Interviewer: A tryptophan sits among the helices lining this site on a TetR/AcrR family transcriptional regulator from a Caldilineaceae bacterium. What is modelled against it?

Designer: A 64-residue minibinder with two helices. Its structures and binding outcomes all come from computation, not measurement.

Interviewer: The target sequence is: MSQNDDLRVRRTRKMLRDAFIALVLEEGFEAITVNLLAERAMINRATFYRHYADKYELAERVYADLTDDYMASVQTLDSTDPVAGWTLLFAHVAEYADFYLALLSGIPHFQERVRDQIEVQLHQVFSGMGLNEAQVDMPLPLSLRYLAAAQMGIVQWWLETGRAIPARQMAQYLLQLHAHGAIAQLGLPKF

The starting binder is: MDESELIAAIIIAASETALLLLPPIIFSLVFDTDGTRRRYRRFIRPAQRYLRRYYDYLRRRRRR

Backbone model:
Amino acid sequence: MSQNDDLRVRRTRKMLRDAFIALVLEEGFEAITVNLLAERAMINRATFYRHYADKYELAERVYADLTDDYMASVQTLDSTDPVAGWTLLFAHVAEYADFYLALLSGIPHFQERVRDQIEVQLHQVFSGMGLNEAQVDMPLPLSLRYLAAAQMGIVQWWLETGRAIPARQMAQYLLQLHAHGAIAQLGLPKF
Amino acid sequence: MDESELIAAIIIAASETALLLLPPIIFSLVFDTDGTRRRYRRFIRPAQRYLRRYYDYLRRRRRR
Repeated sequence: MSQNDDLRVRRTRKMLRDAFIALVLEEGFEAITVNLLAERAMINRATFYRHYADKYELAERVYADLTDDYMASVQTLDSTDPVAGWTLLFAHVAEYADFYLALLSGIPHFQERVRDQIEVQLHQVFSGMGLNEAQVDMPLPLSLRYLAAAQMGIVQWWLETGRAIPARQMAQYLLQLHAHGAIAQLGLPKF
Repeated sequence: MDESELIAAIIIAASETALLLLPPIIFSLVFDTDGTRRRYRRFIRPAQRYLRRYYDYLRRRRRR
């Protein structure tokens, strides 16, 4: 395959990815057809089928394209750095900010559904560590709900306000909020 | 490190690990297919490994 053929394939796949993302936001994944995708990407149906068998293969490729490097990076996280995971997450979200913001802000109730699933994962991760709930003074479900909601709210806020704070600094602030409480971090005088 | 500090650090790490799953969670909610569910399940193992290594690191520091 020549260099010009490689560039043409990459351009077509990018056009299809962009069309796919736009149509997911506008119509929802279930309503998408190959005809809609080809029309939006300004290609014919035959060209679509040269790249993908159906919309499901395209969806899998888009998922892989956005997350493969991220997943590889998770496998090599520094386990001695308490903010490495959050730093990686914020950096990834910043790299694809338009995509994440469009989904979180553009789909009704989507932010709440995502928060609920983060909370489910937090419960599953905590349970997998084998910790005894009797060792904490506050009801564990209350605390985990709070942490899930706070994290999602901070991600949403950062996306909505233009990500002025760098990814690692966001991770460090999130650690401070988790470890010491939000009010204490404001530095207000005491009476 | 005492037991309360260890529990707090583990809860923080669990919170971090759960947020690491944000991308696969979003994709599973947008494209609920056999493929997206399969890739989501593949994401869980690396995230759990990261948490396990951090837990082991904290335990070694506690025993010192």

Each design is compared with the incumbent, the best so far. Is the F27E variant a stronger or weaker binder?

Designer: Stronger, by prediction, so it becomes the incumbent. In the binder's first helix, F27 lies against target V62, Y63, L66, T67 and F99. Glutamate keeps Y63, reaches A64 and hydrogen-bonds to T67, suggesting that this spot rewards a polar partner.

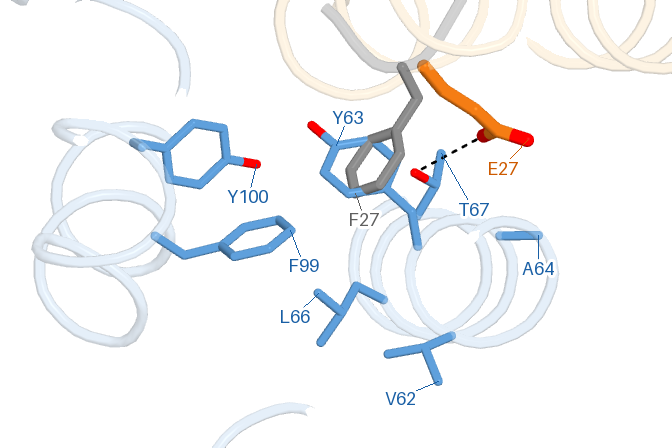
F27E near target Y63, A64 and T67, with the old side chain gray, the new one orange and target residues blue. The close-ups each come from a single predicted structure, whose polar contacts are dashed; the text follows the consensus of the predictions, so the two can differ.

Interviewer: With F27E carried forward, imagine adding Y57Q. How would affinity compare?

Designer: Predicted affinity is lower. Late in the second helix, the tyrosine rests on target T80, whereas glutamine only grazes S79 and T80. The ring probably covers this loop better.

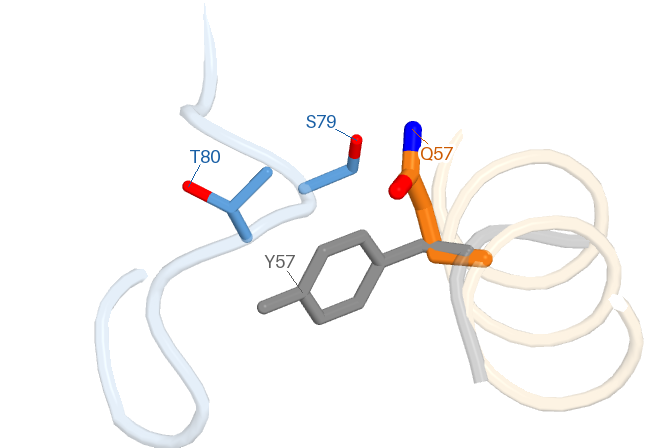
Y57Q beside target S79 and T80.

Interviewer: Would L29D with Y55F hurt the binder's grip?

Designer: Yes, badly, in the prediction. Binder L29 normally meets target R113, V114 and Q117, and Y55 meets target M129. The variant has no reliable pose, so I can neither describe new contacts nor separate the edits.

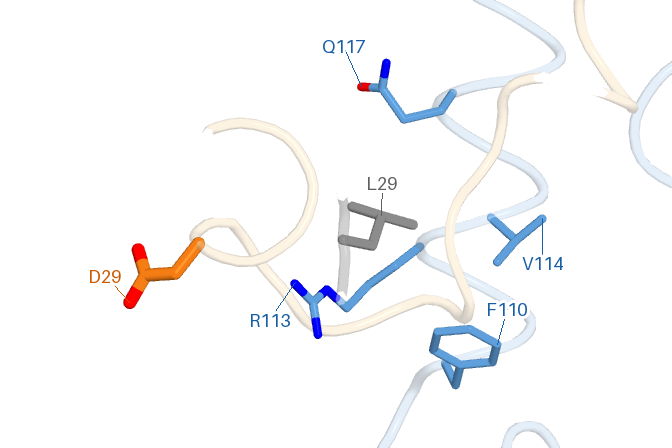
L29D, overlaid on the incumbent's pose, near target F110, R113, V114 and Q117.

Interviewer: With F31I, would the complex be more or less stable?

Designer: Less stable, as modelled. In the binder's connecting loop, phenylalanine contacts target A59, E60 and Y63. Isoleucine trades E60 for target F29, and may fit this surface less well than a flat ring.

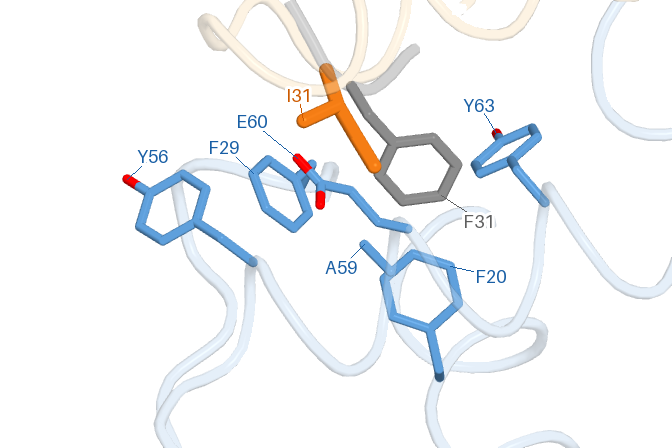
F31I among target F29, A59, E60 and Y63.

Interviewer: What is the expected outcome of L22V?

Designer: Binding is likely impaired. This first-helix leucine reaches target L89, while the shorter valine touches V114 and I118 instead. Binder S15 also loses its side-chain hydrogen bonds to target Q151 and H178, so the helix may seat differently.

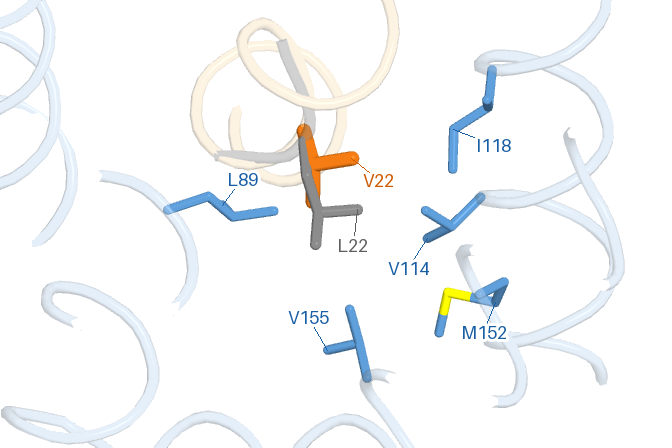
L22V among target L89, V114 and I118.

Interviewer: What does L29Q do to the interaction?

Designer: It is predicted to loosen it greatly. Leucine's packing against target R113, V114 and Q117 gives way to a backbone hydrogen bond with R113. The end of the first helix seems to need a nonpolar side chain, which could also explain the design containing L29D.

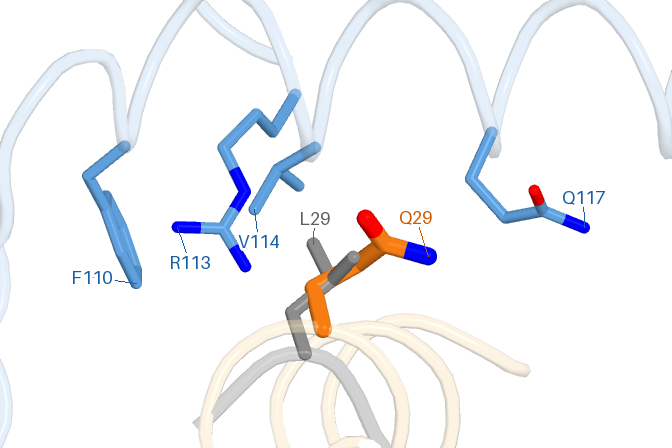
L29Q near target R113, V114 and Q117.

Interviewer: Does A14T with Y50E make a stronger or weaker binder?

Designer: Much weaker, by prediction. Alanine touches target V125, and threonine adds L122 and F126. On the second helix, Y50 lies against target L77 and G85 and hydrogen-bonds to the G85 backbone, while glutamate makes no lasting contact. That loss may matter, but so may crowding by threonine.

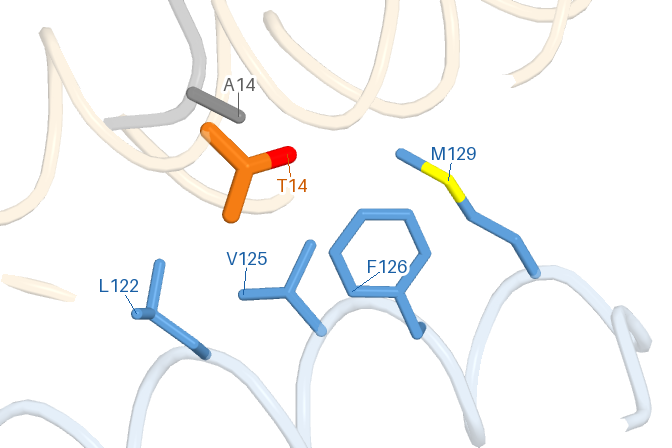
A14T beside target L122, V125 and F126.

Interviewer: How would affinity compare with Y40F?

Designer: Computed affinity is roughly unchanged, so the incumbent stays. This second-helix ring still leans on target Q121 without its hydrogen bond, so the hydroxyl appears dispensable.

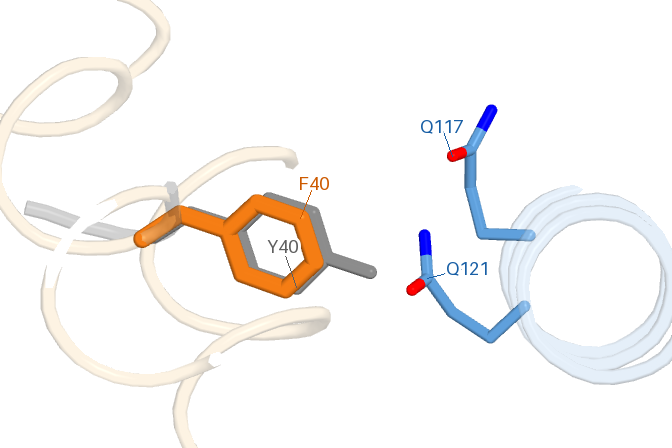
Y40F near target Q117 and Q121.

Interviewer: Would I7S with A8I hurt the grip?

Designer: Yes, they are expected to weaken it. Early in the first helix, I7 brushes target Q135, and A8 brushes target I183 and L188. Neither replacement holds a contact. Binder S15 again loses hydrogen bonds, though I cannot tell which edit is responsible.

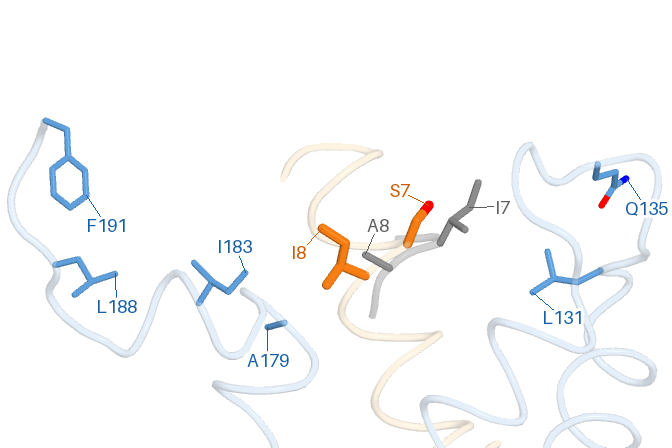
I7S and A8I near target Q135, I183 and L188.

Interviewer: Would E27A leave the complex more or less stable?

Designer: Less stable, in the model. Alanine keeps target Y63 but loses A64 and the hydrogen bond to T67. Glutamate's advantage therefore seems to involve its own contacts, beyond simply removing the original phenylalanine.

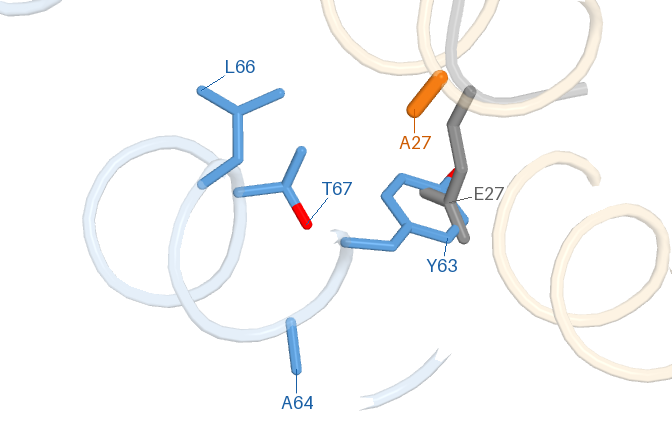
E27A beside target Y63, A64 and T67.

Interviewer: What outcome is expected for I10F?

Designer: Likely poorer binding. Both side chains touch target M129, but further along the first helix, binder A14 loses target V125 and binder S15 loses a hydrogen bond to target Q151. The bulkier ring may displace the helix.

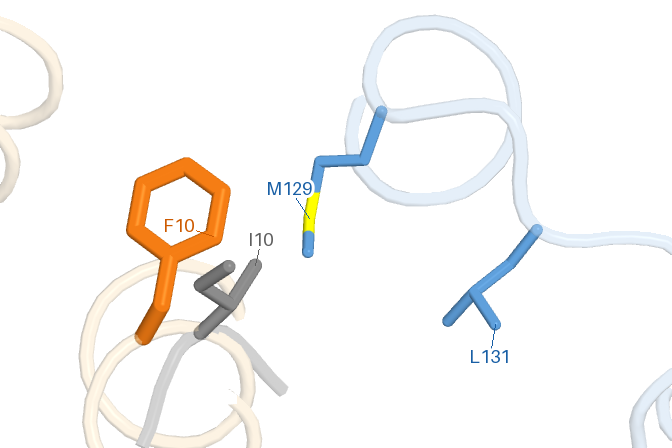
I10F near target M129 and L131.

Interviewer: What does L21I do to the interaction?

Designer: It loosens it sharply, by prediction. Either isomer contacts target Q121, so the local contacts don't explain this. Binder I12 and S15 both lose target H178, perhaps because branching close to the backbone disturbs the first helix.

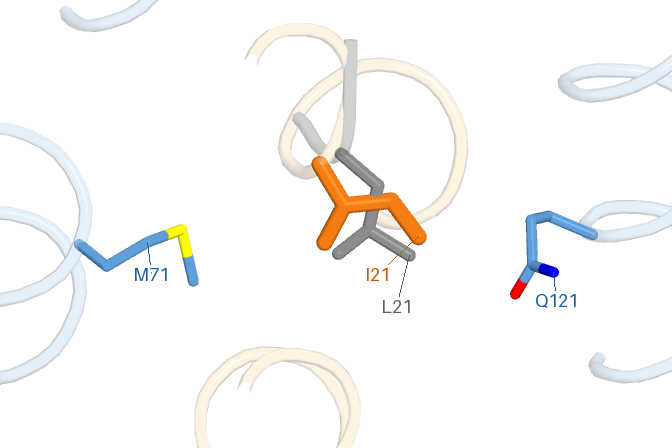
L21I near target M71 and Q121.

Interviewer: Is the R53Q variant stronger or weaker?

Designer: Neither. It is predicted to be on par, and the edit is not kept. This second-helix arginine hydrogen-bonds to target S79, which glutamine only skims, so that bond seems to contribute little.

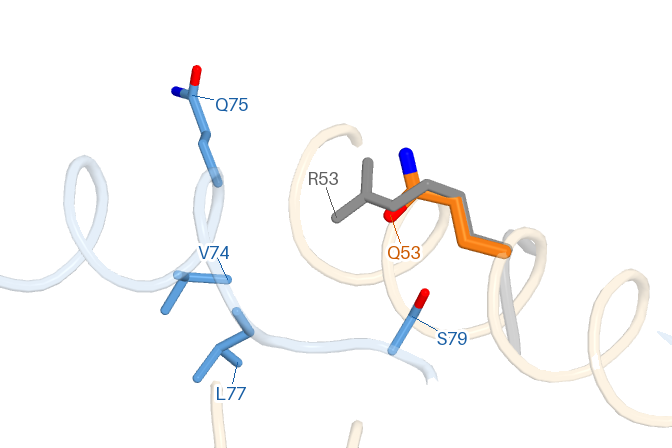
R53Q near target Q75, L77 and S79.

Interviewer: How would affinity compare with R49T?

Designer: Predicted affinity is comparable, and the incumbent stands. A helical turn earlier, this arginine hardly reaches target Q75 and threonine has no consistent contact, so there is apparently little to lose.

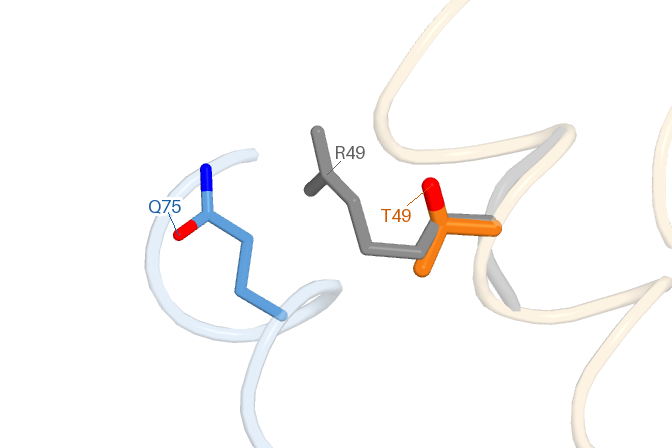
R49T beside target Q75.

Interviewer: Would L20D hurt the grip?

Designer: Yes, the modelled grip is far weaker. In mid first helix, leucine nestles against target V74, L77 and G85, with its backbone hydrogen-bonded to target Y70. Aspartate yields no dependable pose, plausibly because burying a charge in that nonpolar patch is costly.

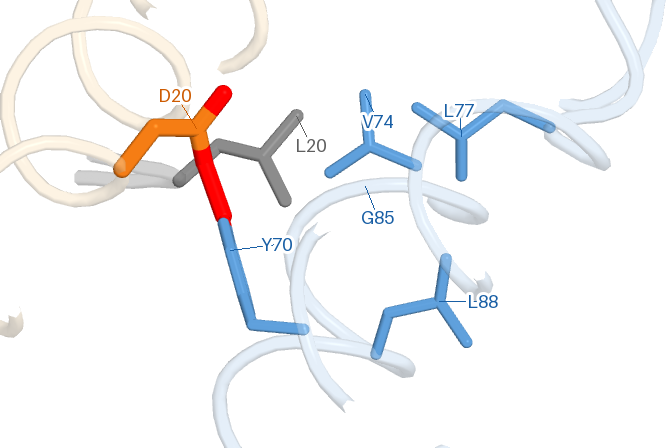
L20D among target Y70, V74, L77 and G85.

Interviewer: With P46I and Y54Q together, is the complex more or less stable?

Designer: More stable, as computed, and this design becomes the incumbent. Proline touches target Q75, while isoleucine also covers M71 and V74 and can supply the helical backbone hydrogen bond that proline cannot. Position 54 exchanges target P82 for S79, and binder R53 now hydrogen-bonds to the backbone of target Q75 and L77. The second helix may sit better, but neither edit can be credited alone.

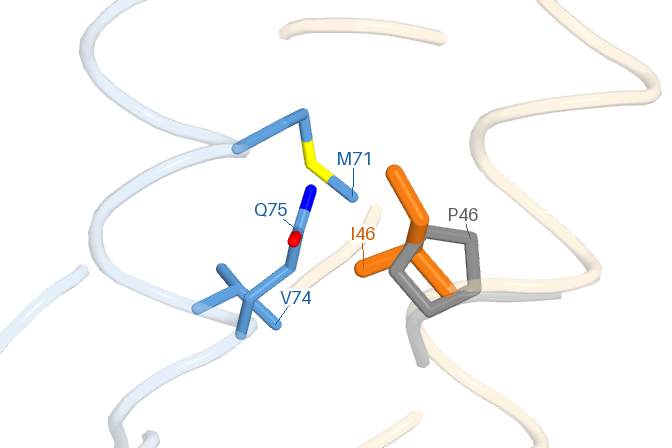
P46I beside target M71, V74 and Q75.

Interviewer: On that incumbent, what is expected from I46L?

Designer: Likely comparable binding, so isoleucine stays. Leucine keeps target M71 and Q75 but loses V74, suggesting that either nonpolar shape serves.

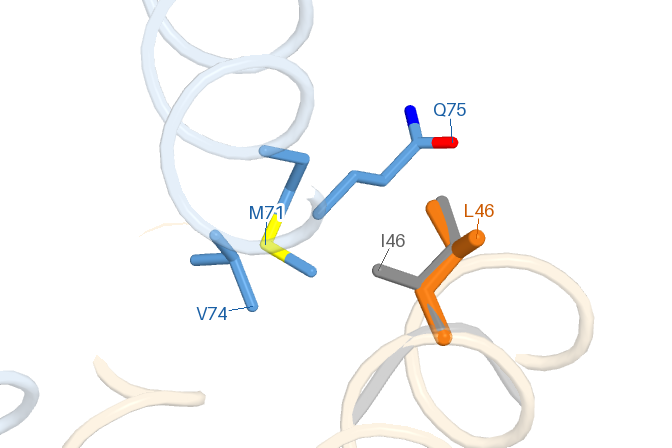
I46L beside target M71, V74 and Q75.

Interviewer: Which design is best overall?

Designer: The one carrying F27E, P46I and Y54Q, which has a confidently modelled interface and is predicted to bind better than the start.

Its sequence is: MDESELIAAIIIAASETALLLLPPIIESLVFDTDGTRRRYRRFIRIAQRYLRRQYDYLRRRRRR

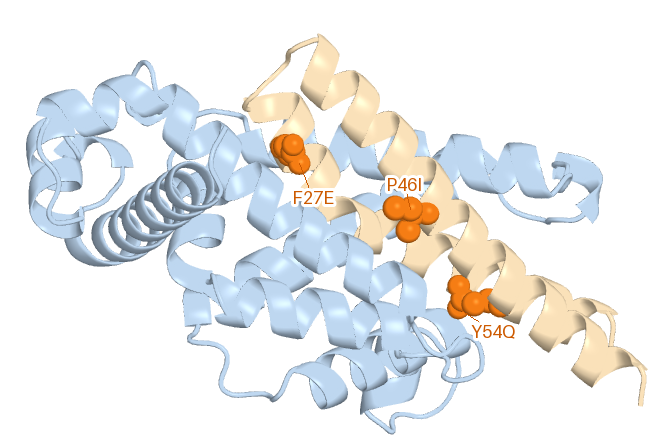
The final complex, with the target pale blue, the binder pale orange and side chains that differ from the start as orange spheres.

Interviewer: What does this target want from a binder?

Designer: The predictions favor a closely fitted, mostly nonpolar first helix. That means leucines at binder 20, 21, 22 and 29, facing target V74 and L77, Q121, L89 and V114 respectively. Binder I12 and E16 meet the site's tryptophan, W86, and binder S15 bonds to target Q151 and H178. These positions go unedited, but several poorer designs disturb S15's bonds.

Glutamate is favored at binder 27, beside target T67, as are aromatic rings at 31 and 57 and, more tentatively, tyrosine at 50. Isoleucine or leucine suits 46, alongside Q54, while 40, 49 and 53 tolerate the replacements tried. The predictions argue against polar side chains at binder 20 or 29, extra bulk at 10, and swapping leucine for isoleucine at 21 or valine at 22.